# Mutating a nanobody against the sulfur carrier protein ThiS

A leucine on a strand near the C-terminus of ThiS, with a glutamate two positions before it, marks the site examined here. The target is this sulfur carrier protein from Campylobacterales, and the binder is a nanobody.

Target sequence: MEVVVNGKKMEFPKGSTIEDILNKLQIRDKVMATAVNLEVVKKENWKNFTPQDGDRIEFLQFVGGG

Starting nanobody: QVQLVETGGGLVQPGGSLKLSCAASGSIEDFLNMGWYRQAPGKQRELVATMFGRGAIYSEDSVKGRFTISRDNAKNTVYLQMNSLKPEDTAVYYCNAQTYSGIGIDYWGQGTQVTVSS

This is the structural model for those sequences.
């Protein structure tokens, strides 16, 4: 499936959850909040939320640097 | 290079209100998100509220209903309206921004002190 993650088109296996996506991007431990199509998805739901083809995903990453 | 400048901090009584502003300057692309963190003495920095680039708003449960985040895109400015302030809200408040080109890179302001005390 193709999704837009933080404004960039990316492909993930069909059926990937938000948590699967964050793990593939190696940022799961850094992300504080996620929104899909303008709706916040709470962390407790990341394991169960499956984006659809064409969804827009935005996430807030805390880096702590700088 | 993005620079963030916070204003609006100060001393206020419990139950009072403050409005923080964070103006972005320098060369700016559309931001992925802009938001506010805070850090009390001896504690870790914590997320308070953020606005994603498409307008979705996240707020921590401890501030929901009391703090409202908003923005003015023409001015590249985000605001945090803080109502019903409590002593527990005492902290340095930091503006944070992320851009689409800099995944894993944050821009931080210098911080503005908010003190809630009688």

Both chains are numbered sequentially, without an antibody numbering scheme. All structures and changes in binding are predictions, and none comes from measurement. Each variant is compared with the working design, the highest-ranked sequence up to that point, and every mutation is in the nanobody.

## Y58W + Q98L + Y100N

Y58W + Q98L + Y100N ranks lower than the starting design. Originally, Y58 in CDR2 rests on target A33 and V40, while in CDR3, Q98 hydrogen-bonds to the backbone of target Q61 and Y100 covers target N6 and G7. The variant has no reliable placement, so the loss cannot be traced to one mutation.

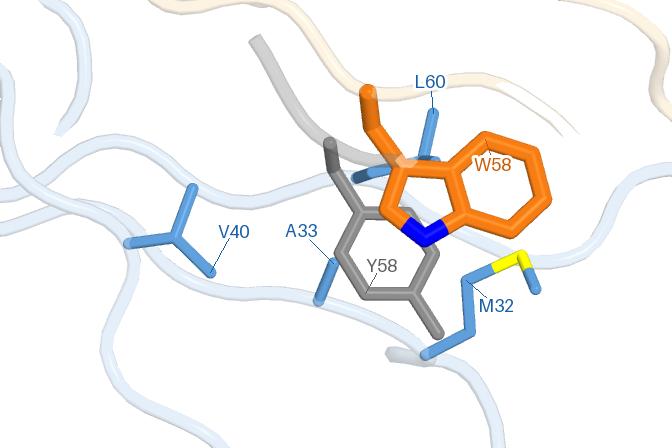
Y58W near target M32, A33, V40 and L60, with the old side chain gray, the new one orange and target residues blue. Dashes in these pictures mark polar contacts in a single prediction; the text counts only contacts that most of the models share.

## A56P + Y100R + I105L

A56P + Y100R + I105L also ranks lower. Proline constrains CDR2 where A56 meets target L38, arginine replaces the ring over target N6 and G7, and I105 only grazes target V63 to begin with. The modelled complex is too uncertain to separate these effects.

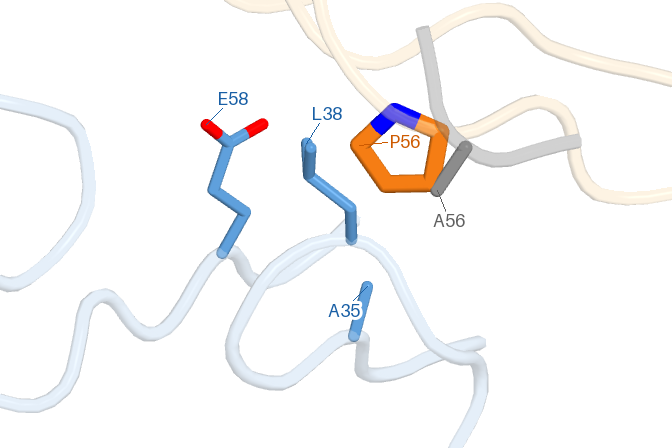
A56P beside target A35, L38 and E58.

## F52R + R54Y + G55I + G104T

With F52R + R54Y + G55I + G104T, the nanobody ranks lower. F52 in CDR2 ordinarily spans two target strands, at A33–A35 and E58–L60, and R54 forms a backbone hydrogen bond with target E58. Both glycines are marginal contacts. A charge in place of the broad ring may be costly, but no dependable pose is available to confirm it.

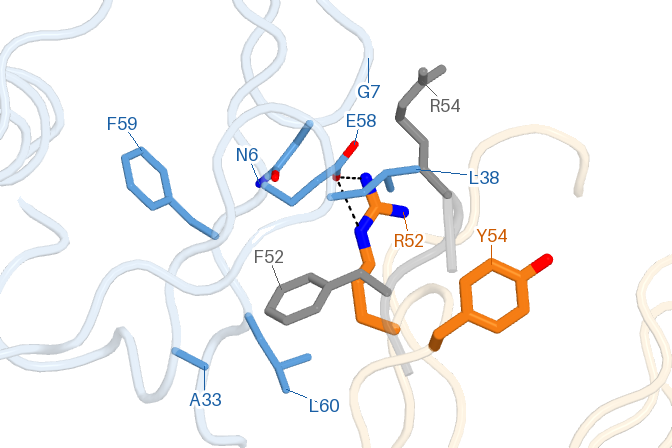
F52R and R54Y with target N6, G7, A33, L38 and E58–L60.

## Q98L

On its own, Q98L ranks lower. A leucine side chain cannot reproduce glutamine's hydrogen bond to the backbone of target Q61, and it apparently offers too little in exchange. Its own contacts remain unresolved.

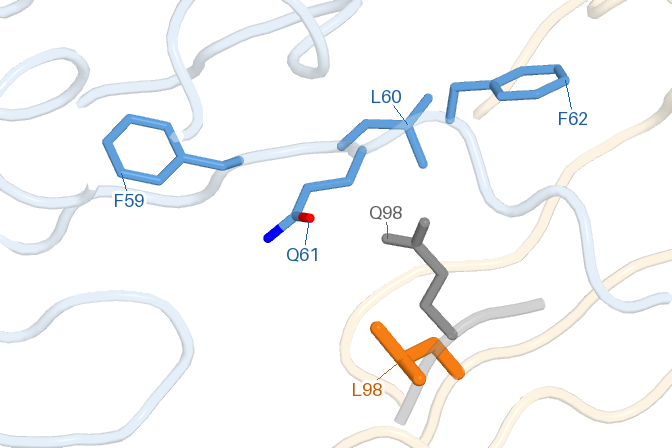
Q98L next to target F59–F62.

## G53L + Y58R

The pair G53L + Y58R ranks lower. It adds bulk at a CDR2 glycine that skims target E58 and puts a charge where tyrosine lies on the nonpolar target residues A33 and V40. Either could be unfavorable, and the variant's position on ThiS is unclear.

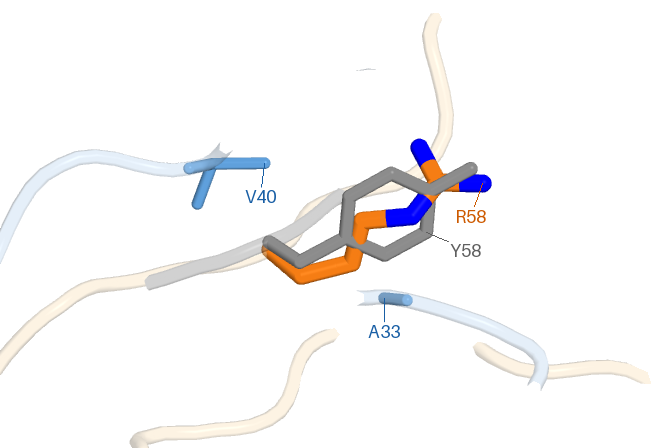
Y58R facing target A33 and V40.

## F52M + R54S + Y58S + Y100W

F52M + R54S + Y58S + Y100W ranks lower as well. CDR2 gives up both rings that rest on target A33, along with the arginine against target R56 and E58, while the ring near target N6 grows. Lost aromatic surface is a plausible cause, although no trustworthy complex emerges.

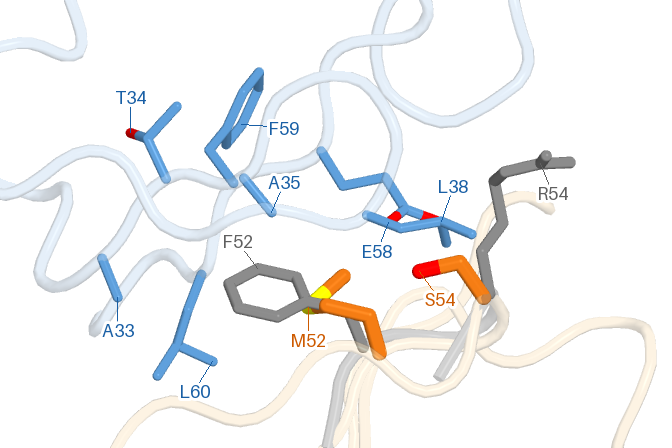
F52M and R54S, laid onto the earlier design's pose, with target A33–A35, L38 and E58–L60.

## Y58F + Q98Y

Y58F + Q98Y yields a lower-ranking variant. The first mutation merely removes a hydroxyl from the ring on target A33 and V40, whereas the second replaces the glutamine bonded to target Q61. With the binding mode uncertain, neither can be singled out.

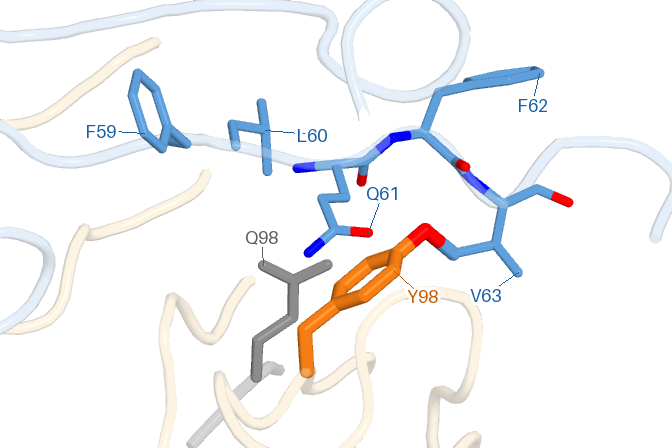
Q98Y alongside target F59–V63.

## F52Y + A56Y + I57L + G104L

Together, F52Y + A56Y + I57L + G104L rank lower. Position 52 gains a hydroxyl, and a large ring replaces the alanine against target L38. I57 and G104 start with only faint contacts, to target V40 and to target Q61 and V63 respectively. CDR2 may be overcrowded, but the prediction settles on no clear arrangement.

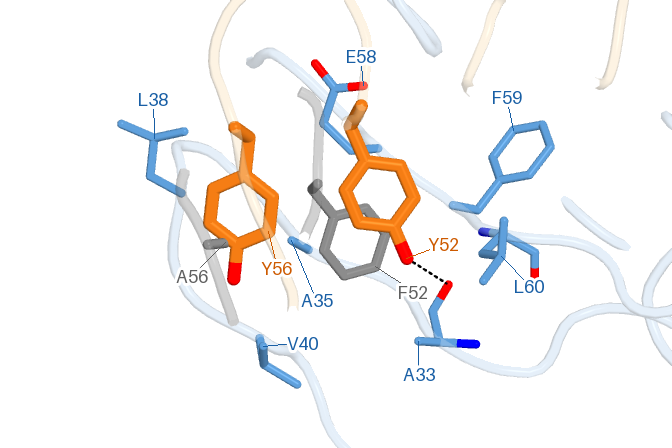
F52Y and A56Y among target A33, A35, L38, V40 and E58–L60.

## D106A

D106A ranks about level with the starting design, which remains the working design. Alanine at this CDR3 position touches target V63 just as aspartate does, suggesting that the carboxylate contributes little against this nonpolar neighbor.

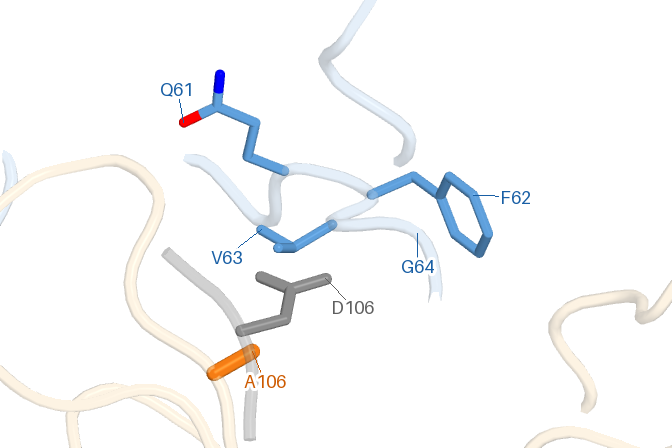
D106A near target Q61–G64.

## N33I + G53S

N33I + G53S ranks higher and becomes the working design. In CDR1, asparagine only brushes target F59 and L60, whereas isoleucine sits against L60, a better chemical match. In CDR2, S53 hydrogen-bonds to target E58, including through the backbone.

Binder Y100 also gains a hydrogen bond to E58, while binder R54 loses its hold on that residue and F52 leaves target F59. Both mutations plausibly help, but their shares are unknown.

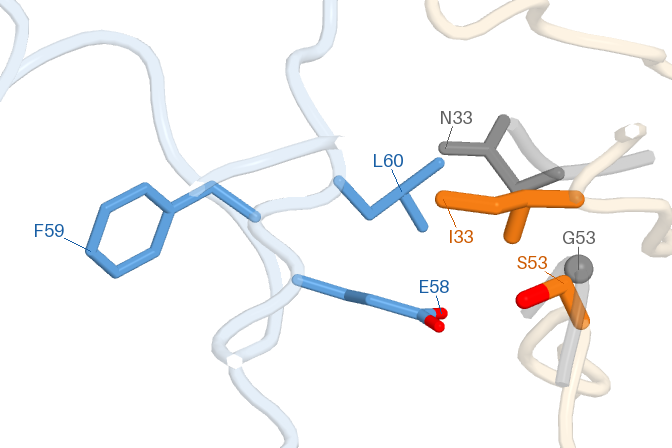
N33I and G53S against target E58, F59 and L60.

## F52L

F52L ranks far lower than the new working design. Phenylalanine covers target A33–A35, E58 and L60, and with leucine the nanobody can no longer be placed reliably. Since leucine is also nonpolar, the size and flat shape of the ring probably matter.

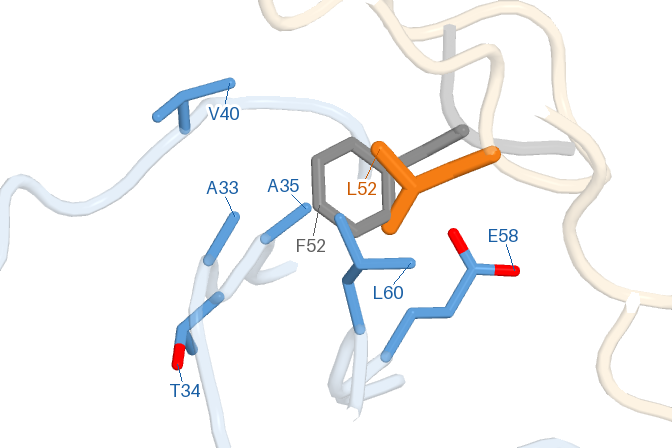
F52L over target A33–A35, V40, E58 and L60.

## F52L + Y100W

F52L + Y100W ranks lower. The nanobody shifts, and L52 retains only target E58 from the ring's former footprint. W100 loses tyrosine's hydrogen bond to E58 and lies against target N6, K8 and M10. Binder L47 and Y58 let go of target L60 and V40 respectively, and the new peripheral contacts apparently fail to make up for the central losses.

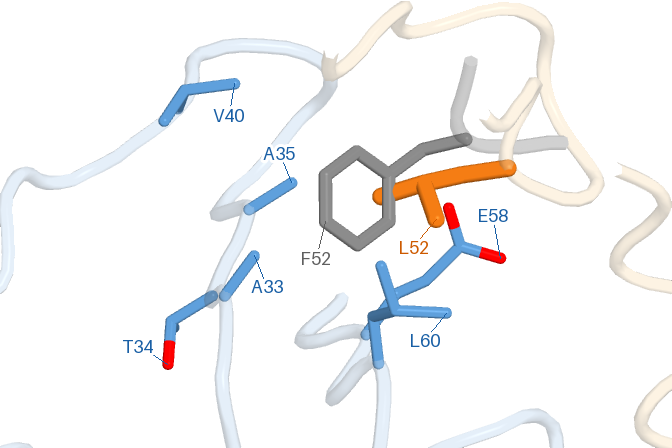
F52L in the double variant, with target A33–A35, V40, E58 and L60.

## F31I + I33T + G104L + I105R

The combination F31I + I33T + G104L + I105R ranks lower. T33 still reaches target L60, with less nonpolar surface than isoleucine, and L104 meets target Q61. Positions 31 and 105 have no lasting contact before or after. Framework residues L47 and Y37 lose target L60 and F62 respectively, so poorer coverage of this hydrophobic patch may explain the decline.

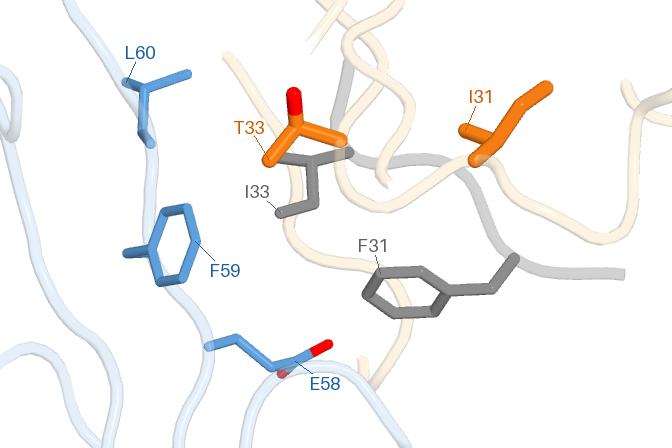
I33T and F31I near target E58, F59 and L60.

## G104L

Alone, G104L ranks higher and is carried forward. Glycine scarcely reaches target Q61 and V63, whereas leucine lies against Q61, probably supplying useful contact surface. Binder F31 gains target N6, while Y100 loses target G7 and E58. The preceding variant's decline therefore seems to arise from its other mutations or their combination.

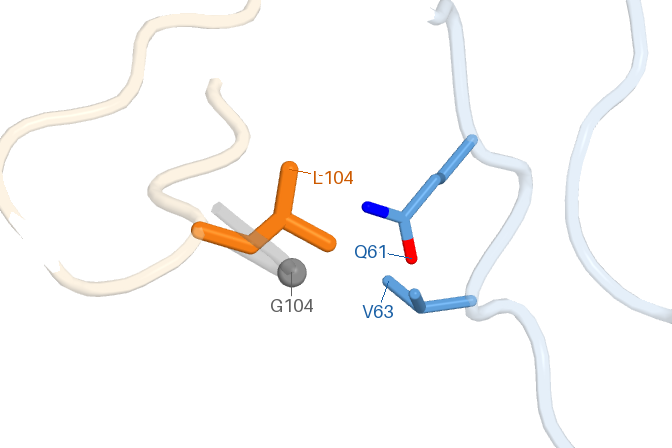
G104L beside target Q61 and V63.

## L32N + I103G + D106S

L32N + I103G + D106S ranks higher, and all three enter the working design. Only position 106 engages ThiS steadily, with serine sitting closer against target V63 than aspartate does. At target E58, binder R54 regains its backbone hydrogen bond and S53 loses one of its bonds. These modest changes do not clearly explain the gain.

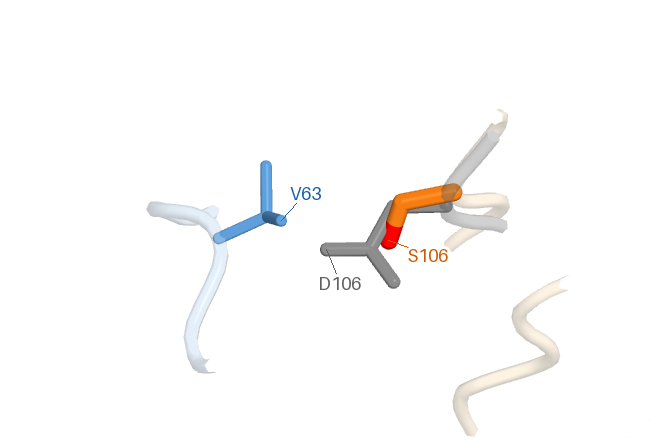
D106S next to target V63.

## F31G + T50S + R54F + S106R

With F31G + T50S + R54F + S106R, the design ranks far lower. G31 loses target N6 and nearly loses E58, and S50, lacking threonine's methyl group, hardly reaches target L60. Binder L47 and Q98 also withdraw from L60. F54 meets target N37, R56 and E58, and R106 hydrogen-bonds to the backbone of target F62, but uncovering L60 may outweigh these additions.

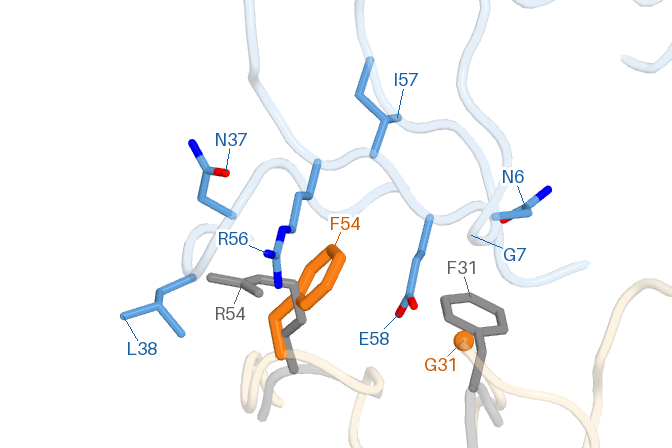
R54F and F31G with target N6, G7, N37, L38 and R56–E58.

## F52R

F52R by itself ranks far lower. No credible pose remains once arginine replaces the ring on target A33–A35, E58 and L60. Although it could in principle pair with E58, a flexible, charged side chain seems a poor cover for this largely nonpolar surface.

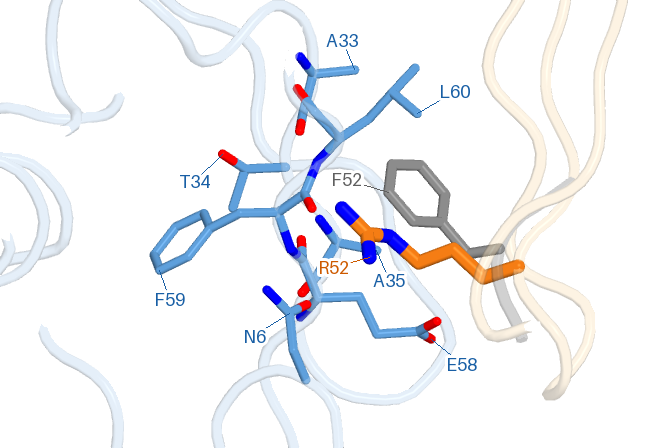
F52R, laid onto the earlier design's pose, with target N6, A33–A35 and E58–L60.

## I28V + F31I + R54L + S106D

I28V + F31I + R54L + S106D leaves the ranking essentially unchanged and is not kept. L54 rests on target N37 and R56, ending the like-charge approach to R56 but losing the backbone bond to target E58. I31 releases target N6 and E58, D106 loosens from target V63, and position 28 stays out of contact. Binder S53 and Y100 gain hydrogen bonds to E58, so gains and losses may cancel.

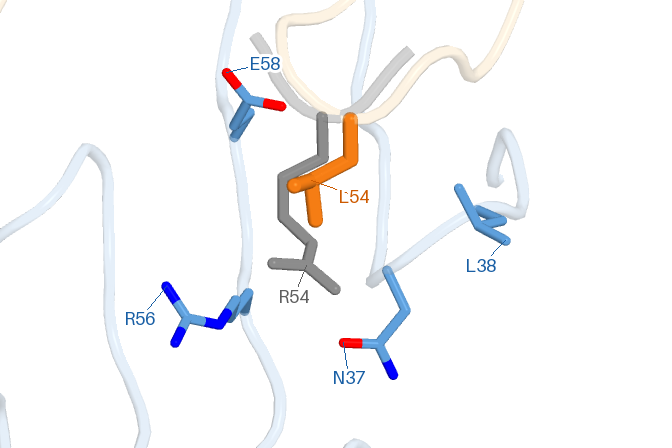
R54L among target N37, L38, R56 and E58.

## F31I + Q98F + T99S + I105R

F31I + Q98F + T99S + I105R ranks higher and is adopted. F98 gives up the hydrogen bond to the backbone of target Q61 but spreads across target L60, Q61 and V63. None of the other new side chains holds a steady contact. Binder F52 extends to target V40, and I33 and S53 add contacts with target E58, while Y100 loses its bonds to target N6 and Q61.

The ring at 98 may repay the lost bond with broad nonpolar contact, though it is never tested alone. Leucine and tyrosine there belong to lower-ranking variants of the starting design, so the surrounding sequence may matter.

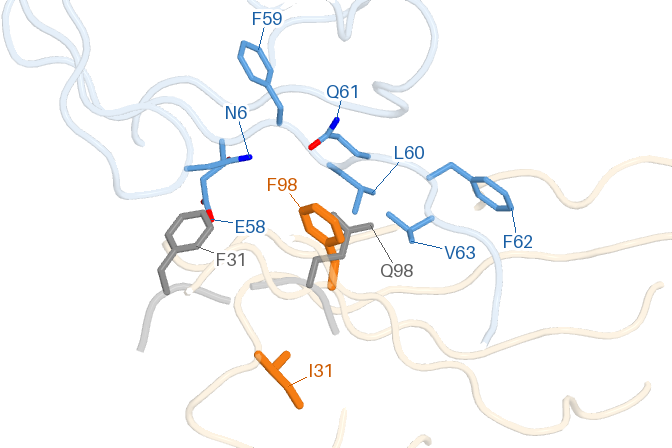
Q98F and F31I with target N6 and E58–V63.

## The resulting design and what ThiS asks of a binder

This last variant is the best overall and ranks far higher than the start, with a confidently predicted interface. It carries F31I + L32N + N33I + G53S + Q98F + T99S + I103G + G104L + I105R + D106S.

Final nanobody: QVQLVETGGGLVQPGGSLKLSCAASGSIEDINIMGWYRQAPGKQRELVATMFSRGAIYSEDSVKGRFTISRDNAKNTVYLQMNSLKPEDTAVYYCNAFSYSGGLRSYWGQGTQVTVSS

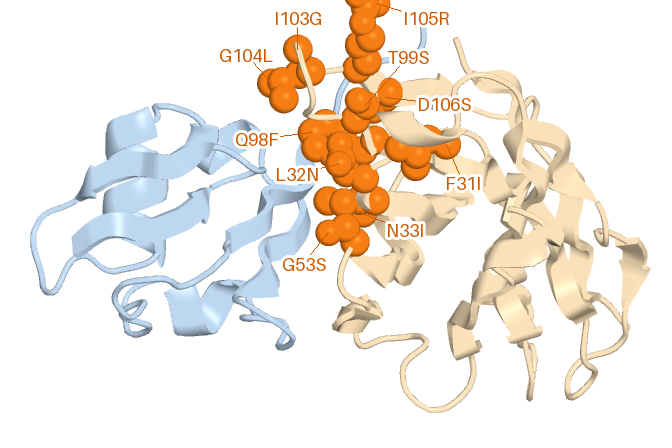
The final complex, with the target pale blue, the binder pale orange and side chains that differ from the start as orange spheres.

The predictions favor a binder that encloses target L60 in nonpolar surface, supplied here by I33, L47, T50, F52 and F98. Phenylalanine at 52 is the clearest requirement, bridging to target A33–A35 and V40, with binder Y58 alongside. Target E58 suits hydrogen-bond donors such as binder S53 and Y100.

Toward the target's tail, leucine at 104 is favored over glycine, framework Y37 and W108 cover target F62, and a small residue at 106 suffices against target V63. Framework D61 adds a salt bridge to target K42.

The predictions argue against leucine or arginine at 52 and, less directly, against trimming the side chains around target L60 or enlarging several CDR2 residues at once. Removing the like charge at binder position 54 brings no evident benefit in the combinations tried.